Researcher: The target is a DJ-1/PfpI domain-containing protein from Sphaerotilaceae: MNTPTRTVHLYLFEGFADWEAAYAVAGINTPEFQKTPGDWQVKTVAAAGANLTRSMGGLSVMPDIRLSTLFPDDSELLILPGGAGWDKGEHMEAAKKAQEFLDAGKRVAAICGATAGLARLGVLDDRQHTSNALSYLKGVEEYAGSDRYVDEPVVSDRGLLTAGGMSALDFARAIFETLDIYEPDTLEAWYQLNKTGKSAYFAKMAQAAEGR

The starting nanobody, numbered sequentially along its chain, is: QVQLQESGGGLVQPGGSLRLSCAASGFTFNTIYDSWVRQAPGEGREWVSYISILFGITYYADSVKGRFTIARDNVKNTLYLLMDSLKSDDTAVYYCARMVLVRVSPTGLKRKYVWGQGTQVTVSS

Predicted structure:
């Protein structure tokens, strides 16, 4: 009987926005200050599987698995980063996978253009959510969620976490909080260290981890 | 099993300088950060400085900022505290304390402090 590894899945596609999920996946995959170091890993998933995927920033990444082989029971969270293809109606297989996760009581985190993909499926219509702007989502013909739009960097409702594209750090903080990856004091210090660059917050991270 | 040993303490006049060293021996897992901690008689412990292994971030308590310098020699596996402009308030036992990440099962890791034995610093005229 194997010791369980808790896995977060990152959706990759041609032109994905590198930075949007970068804080999140780095903090999940880096155990040093985590609540229970060694429990967490990140796996990448793409529609085609083993084909190289090039990010918006030009990084080449080999996905770990094919999207069609990912099931909610295999995962703690599906992360959908932004990219230009969402605006073109691409990535609907990934949007449907996210809907499958939510229907199964699992978690999804969507940022930037990925929120438009969810909007096309009506996923946002009955949930509190955010995006780049309300006007951005109103450009999606199928979107009927305006009365549940919340103008904040990140919004969470019933397993769905949404964020605007300029909120990558807040997105990561919300993911860590939802998954309970870090003690609260450690997480706050981590957030402030990365937001401000001030070394006093590293000392606070160390102090918060000491008693644990 | 890693062991830490401080040296370089002693008696010094106000305004003087000392260099504390912390030598590590034995098997060492991944070090997350090193720190210097002091404790005066009847007082609690005070973390006076940290140095992270990732990015080399250094921190100093306000009480020592501008007077103390933490440094690490990775080749010698030695941590230093350079103490200038010493004051009577700096009188304490100084410990090095290393935070390490150790494997406790095939998939499990745990943070652990490793403490040195301490070295006395006395600042007196």
């Amino acid at each position: 009987m194997n010791t369980p590894t808790r896995t977060v899945h990152l959706y990759l596609f041609e032109g994905f926005a590198d930075w949007e999920a970068a804080y999140a996946v780095a903090g999940i995959n880096t155990p040093e200050f985590q609540k229970t170091p060694g429990d967490w890993q990140v796996k990448t998933v793409a529609a085609a599987g083993a084909n190289l995927t090039r990010s918006m920033g030009g990084l080449s990444v080999m996905p770990d698995i094919r999207l069609s082989t990912l099931f909610p029971d295999d995962s703690e969270l599906l992360i959908l980063p932004g990219g230009a293809g969402w605006d073109k109606g691409e990535h609907m297989e990934a949007a449907k996978k996210a809907q499958e996760f939510l229907d199964a009581g699992k978690r999804v985190a969507a940022i930037c253009g990925a929120t438009a993909g969810l909007a096309r499926l009506g996923v946002l219509d009955d949930r509190q959510h955010t995006s780049n702007a309300l006007s951005y989502l109103k450009g999606v013909e199928e979107y009927a969620g305006s009365d549940r739009y919340v103008d904040e960097p990140v919004v969470s409702d019933r397993g769905l976490l949404t964020a605007g594209g300029m909120s990558a750090l807040d997105f990561a903080r919300a993911i860590f909080e939802t998954l309970d990856i870090y003690e609260p004091d450690t997480l706050e210090a981590w957030y402030q260290l990365n937001k401000t660059g001030k070394s006093a917050y590293f000392a606070k991270m160390a102090q918060a981890a000491e008693g644990r | 099993q890693v062991q830490l040993q401080e040296s370089g303490g002693g008696l010094v006049q106000p305004g003087g300088s000392l260099r504390l060293s912390c030598a590590a021996s034995g098997f060492t897992f991944n070090t997350i950060y090193d720190s210097w901690v002091r404790q005066a008689p009847g007082e609690g412990r005070e973390w006076v400085s940290y140095i992270s292994i990732l990015f080399g971030i250094t921190y100093y308590a306000d009480s020592v900022k501008g007077r103390f310098t933490i440094a690490r020699d990775n080749v010698k596996n030695t941590l230093y505290l350079l103490m200038d402009s010493l004051k009577s308030d700096d009188t304490a036992v100084y410990y090095c304390a290393r935070m390490v990440l150790v494997r406790v099962s095939p998939t499990g890791l745990k943070r652990k402090y490793v403490w040195g034995q301490g070295t006395q610093v006395t600042v007196s005229s």

Modeller: Every structure and every effect on binding here comes from calculation rather than experiment.

Researcher: The first round is Asn30→Arg in CDR1, where the asparagine has no lasting target contact. What happens?

Modeller: It is predicted to strengthen binding and becomes the incumbent. Arg30 forms a salt bridge with target Glu32, probably because its long, positive side chain reaches an acid that asparagine cannot.

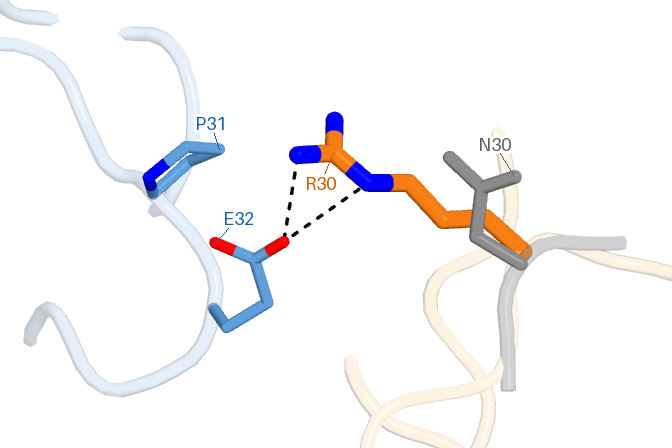
Asn30→Arg beside target Pro31 and Glu32, with the old side chain gray, the new one orange and target residues blue. Here and below, any dashes link polar atoms that lie close in one sampled model; only those that persist from model to model count as bonds in the text.

Researcher: And Ile32→Val + Tyr50→Thr? Ile32 rests against target Glu32 and Phe33, while Tyr50 in CDR2 covers target Phe202, Ala203 and Ala206.

Modeller: The pair comes out far behind in the prediction, with no reliable placement on the target. Both side chains shrink, so lost packing is plausible, but neither can be singled out.

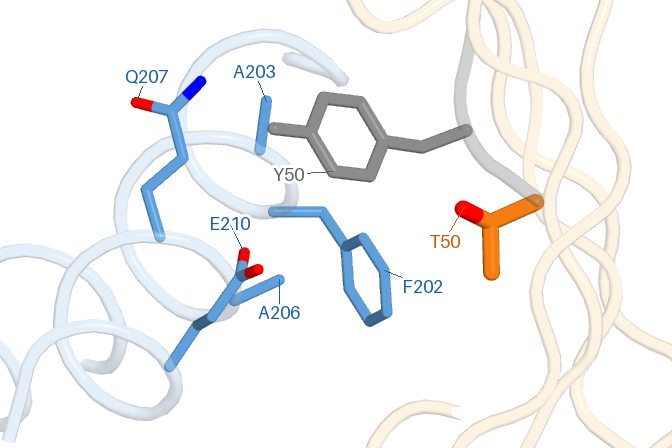
Tyr50→Thr near target Phe202, Ala203 and Ala206.

Researcher: What about Arg111→Ile in CDR3? The arginine hydrogen-bonds to the backbone of target Glu32 and Gln34.

Modeller: The calculation strongly disfavors it, and the binding arrangement becomes uncertain. Isoleucine's side chain cannot donate those hydrogen bonds, which likely anchor the binder to this loop.

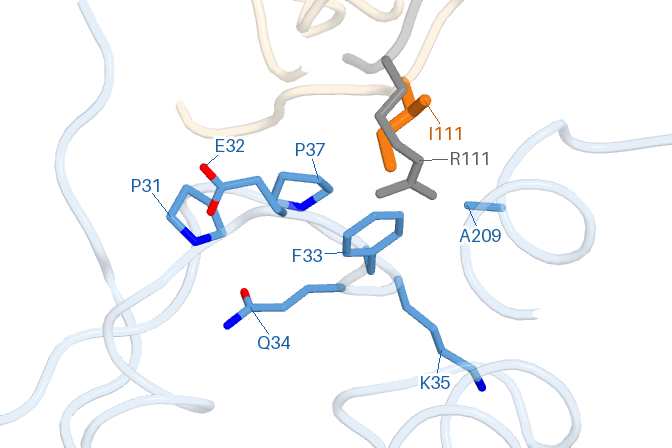
Arg111→Ile beside target Glu32, Phe33 and Gln34.

Researcher: Next is Ile53→Trp + Tyr113→Arg. Ile53 has no consistent target partner; Tyr113 touches and hydrogen-bonds to target Glu210.

Modeller: This comes out ahead in the prediction, and both mutations join the incumbent. Arg113 lies against target Glu210, forming a salt bridge and a hydrogen bond to its backbone. The charge pairing may help, although Trp53, still without a steady contact, could contribute indirectly.

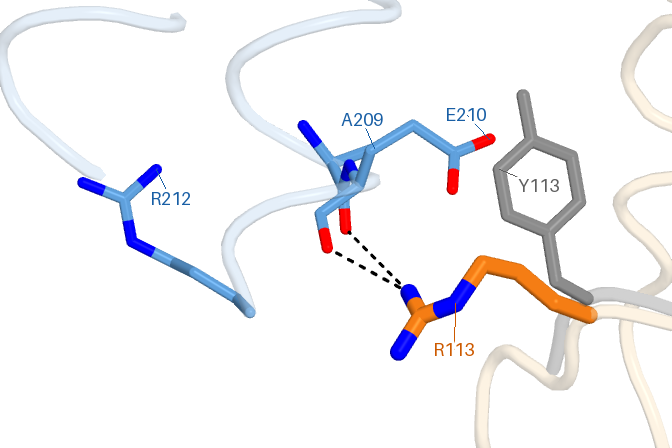
Tyr113→Arg near target Ala209, Glu210 and Arg212.

Researcher: How about Tyr33→Met + Arg111→Tyr? Binder Tyr33 contacts target Phe33, Phe202 and Ala206, and hydrogen-bonds to Glu210 and the Ala206 backbone. Arg111 holds the target's backbone at Glu32 and Gln34.

Modeller: Binding is predicted to weaken greatly, and no dependable pose emerges. Disturbing two sets of hydrogen bonds is a likely cause, though their shares are unknown.

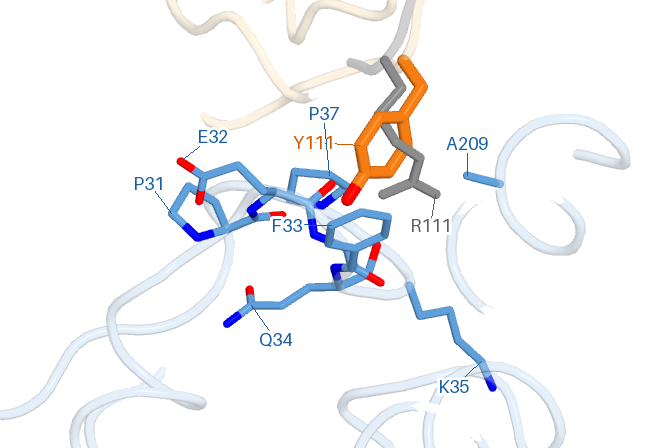
Arg111→Tyr, overlaid on the earlier design's pose, near target Glu32, Phe33 and Gln34.

Researcher: Then Thr58→Asn + Arg113→Leu? Thr58 makes a backbone hydrogen bond with target Ser199, and Arg113 has its salt bridge to target Glu210.

Modeller: The calculation favors the pair, making it the incumbent. Asn58 only grazes target Ser199, and Leu113 simply leans on target Glu210. Framework Trp47 trades packing against Glu210 for a hydrogen bond to it and meets target Arg212, to which binder Tyr50 now hydrogen-bonds. That rearrangement may outweigh the lost bonds, but neither mutation earns credit alone.

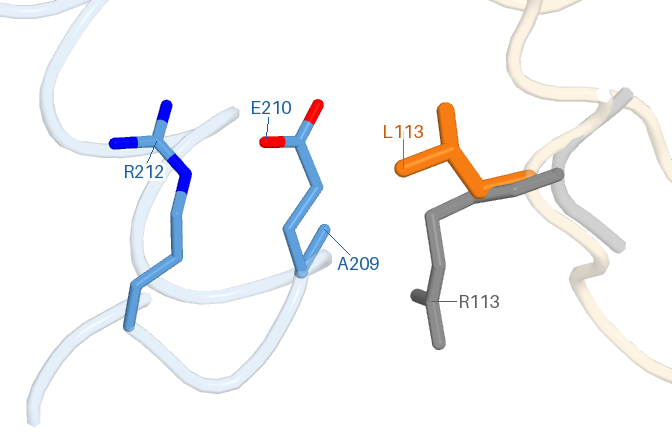
Arg113→Leu beside target Ala209, Glu210 and Arg212.

Researcher: What does Pro106→Thr do? This CDR3 proline just brushes target Met1 and Asn2.

Modeller: Predicted binding is essentially unchanged, so the incumbent stays. Thr106 skims target Asn2, and binder Thr107 meets target Thr3. These contacts appear peripheral.

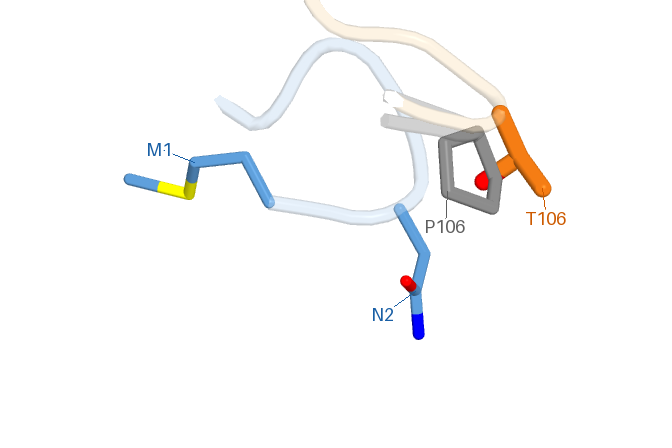
Pro106→Thr near target Met1 and Asn2.

Researcher: And Ile32→Tyr + Leu113→Lys? Ile32 sits against target Glu32 and Phe33, and Leu113 against target Glu210.

Modeller: They are heavily disfavored by the calculation, leaving no trustworthy contacts to read. Tyrosine may be too bulky there, but its effect cannot be separated from lysine's.

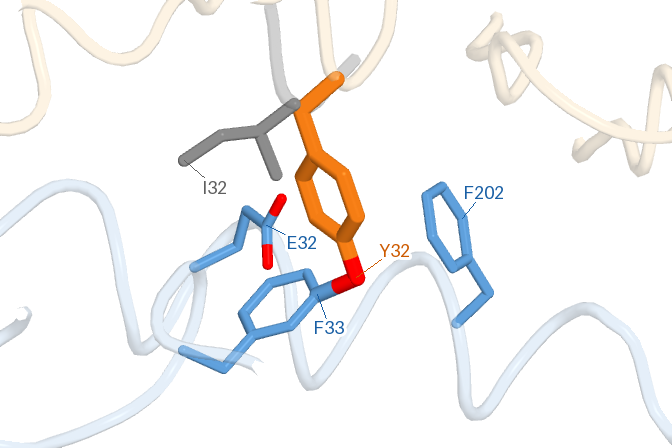
Ile32→Tyr beside target Glu32, Phe33 and Phe202.

Researcher: What about Ile32→Arg alone, at that same contact with target Glu32 and Phe33?

Modeller: It is predicted to weaken binding. Arg32 gains a salt bridge to target Glu32 but leaves Phe33. Binder Arg30 loses its own bridge, and binder Tyr33 its bond to the target's Ala206 backbone. The two arginines seem to compete for one acid, while a hydrophobic contact is sacrificed.

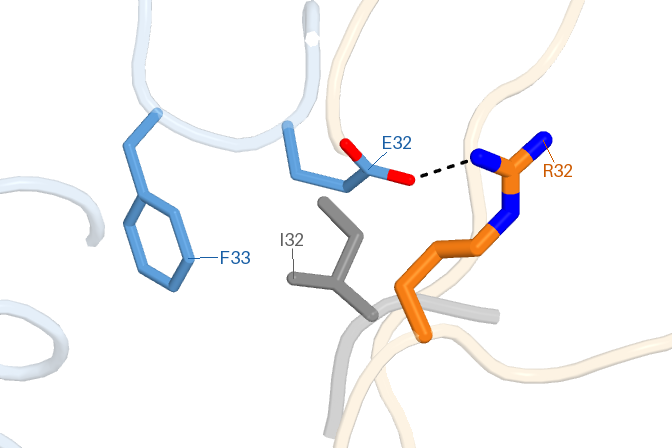
Ile32→Arg beside target Glu32 and Phe33.

Researcher: How does Leu109→Trp fare? This CDR3 leucine touches target Pro37.

Modeller: It comes out about level in the prediction and is not kept. Trp109 also rests on target Pro37, while binder Arg30 loses its packing against target Glu32. The larger ring apparently finds nothing more to grip.

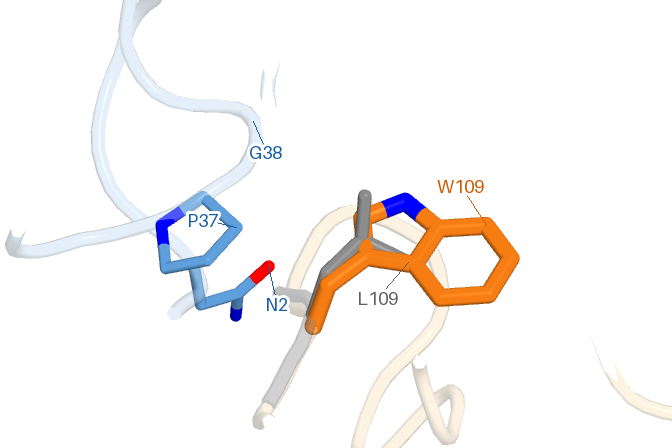
Leu109→Trp near target Asn2, Pro37 and Gly38.

Researcher: Next comes Ile57→Leu + Asn58→Thr in CDR2. Ile57 contacts target Leu193, Ser199 and Phe202; Asn58 scarcely reaches Ser199.

Modeller: The prediction puts this far behind. Thr58 regains its backbone hydrogen bond, but Leu57 retains only target Leu193. Binder Tyr33 loses target Phe33 and its bond to Glu210, and binder Trp47 shifts its packing from target Arg212 to Glu210. Isoleucine's branching may fit this helical surface better, though threonine could also be responsible.

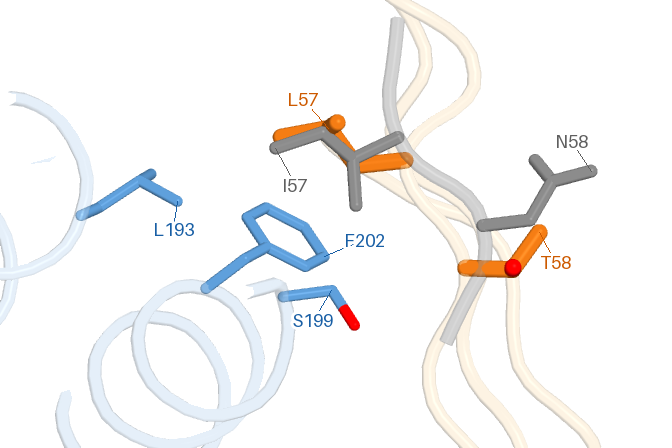
Ile57→Leu + Asn58→Thr near target Leu193, Ser199 and Phe202.

Researcher: And Leu109→Asn, again replacing the leucine on target Pro37?

Modeller: The calculation shows little difference, so leucine stays. Asn109 keeps that contact and hydrogen-bonds to the proline's backbone. Binder Phe55 gains target Trp190, while binder Leu101 loses target Glu32. Position 109 seems tolerant of both size and polarity.

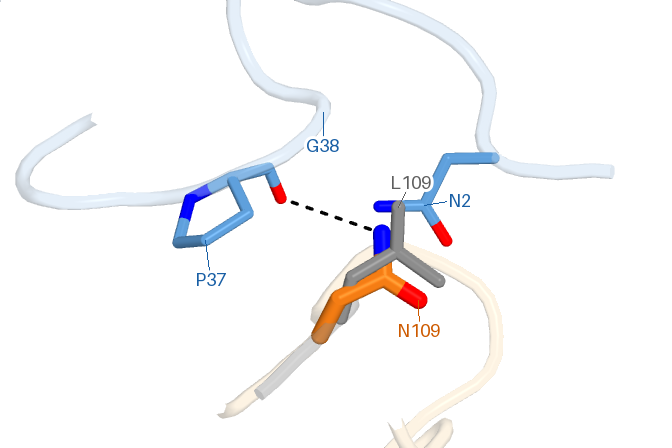
Leu109→Asn near target Asn2, Pro37 and Gly38.

Researcher: What of Asn58→Thr + Met99→Gly? Asn58 brushes target Ser199, and Met99 in CDR3 lies against target Ala209 and Glu210.

Modeller: They are predicted to weaken binding sharply. Thr58 recovers its bond to target Ser199, but Gly99 has no stable contact. Binder Tyr33 loses target Phe33 and the Ala206 bond, and binder Trp47 its bond to target Glu210, although binder Arg111 picks up target Ala209. Removing methionine may leave neighbors unsupported, but threonine again prevents a clean attribution.

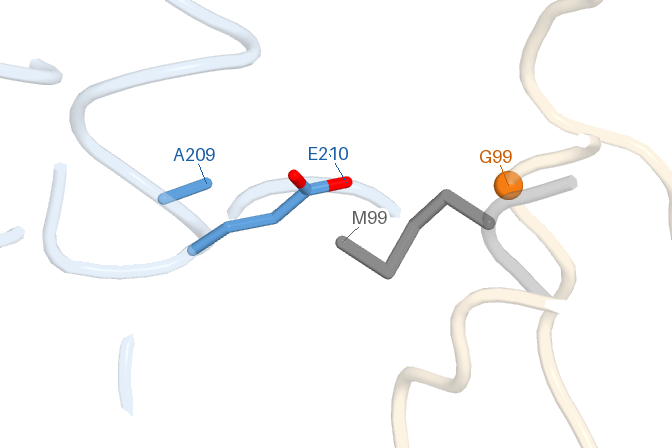
Met99→Gly beside target Ala209 and Glu210.

Researcher: Then Ser52→Leu? This CDR2 serine sits against target Phe202.

Modeller: It is strongly disfavored by the calculation. Leu52 touches target Phe33 as well as Phe202, but binder Tyr33 loses its Phe33 contact and its bond to target Glu210. Binder Trp47 moves its packing from target Arg212 to Glu210. The extra bulk probably crowds the tyrosine out of place.

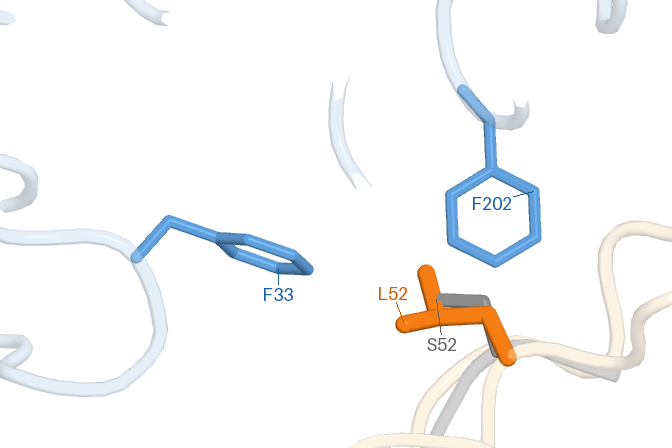
Ser52→Leu beside target Phe33 and Phe202.

Researcher: And Arg30→Gln + Tyr59→Pro? Arg30 has its salt bridge to target Glu32, and Tyr59 covers target Ser199, Ala200 and Ala203.

Modeller: This comes out behind in the prediction. Gln30 makes only a hydrogen bond to target Glu32, and Pro59 contacts target Ser199, Phe202 and Ala203. Binder Trp47 and Tyr50 lose target Arg212, and the tryptophan's bond to target Glu210 goes too. Either the lost charge or proline's constrained backbone could contribute.

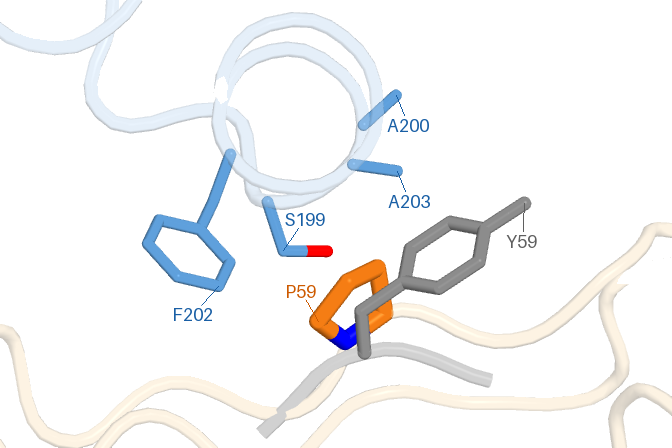
Tyr59→Pro near target Ser199, Ala200, Phe202 and Ala203.

Researcher: Which design is best overall?

Modeller: The incumbent from round six, with Asn30→Arg + Ile53→Trp + Thr58→Asn + Tyr113→Leu. It has a confidently modelled interface and is far ahead of the start in the prediction.

Its sequence is: QVQLQESGGGLVQPGGSLRLSCAASGFTFRTIYDSWVRQAPGEGREWVSYISWLFGINYYADSVKGRFTIARDNVKNTLYLLMDSLKSDDTAVYYCARMVLVRVSPTGLKRKLVWGQGTQVTVSS

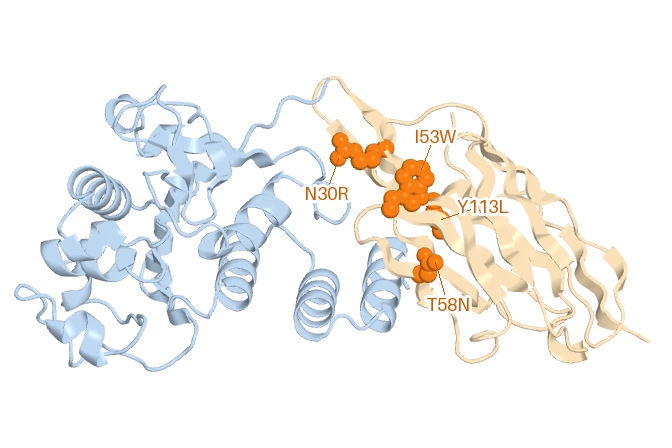
The whole final complex, with the target pale blue, the binder pale orange and side chains that differ from the start as orange spheres.

Researcher: What does this target want from a binder?

Modeller: At the target's Glu32–Gln34 loop, the predictions favor binder Arg30 for charge pairing, Arg111 for backbone hydrogen bonds and Ile32 for hydrophobic contact. Around target Phe202, they favor aromatic and hydrophobic packing from binder Tyr33, Tyr50, Phe55, Ile57 and Tyr59, with a small serine at 52. Near target Glu210 and Arg212, the favored arrangement combines packing by binder Met99 and Leu113 with hydrogen bonds from Tyr33, Trp47 and Tyr50. Support for Trp53, Asn58 and Leu113 comes only from paired mutations, while binder positions 106 and 109 tolerate the changes tried.

The predictions argue against bulk at 52, a competing arginine at 32 and replacing Arg111, and, less certainly, against shrinking 50 or 99. Added contacts do not pay in these calculations when they come at the expense of binder Tyr33.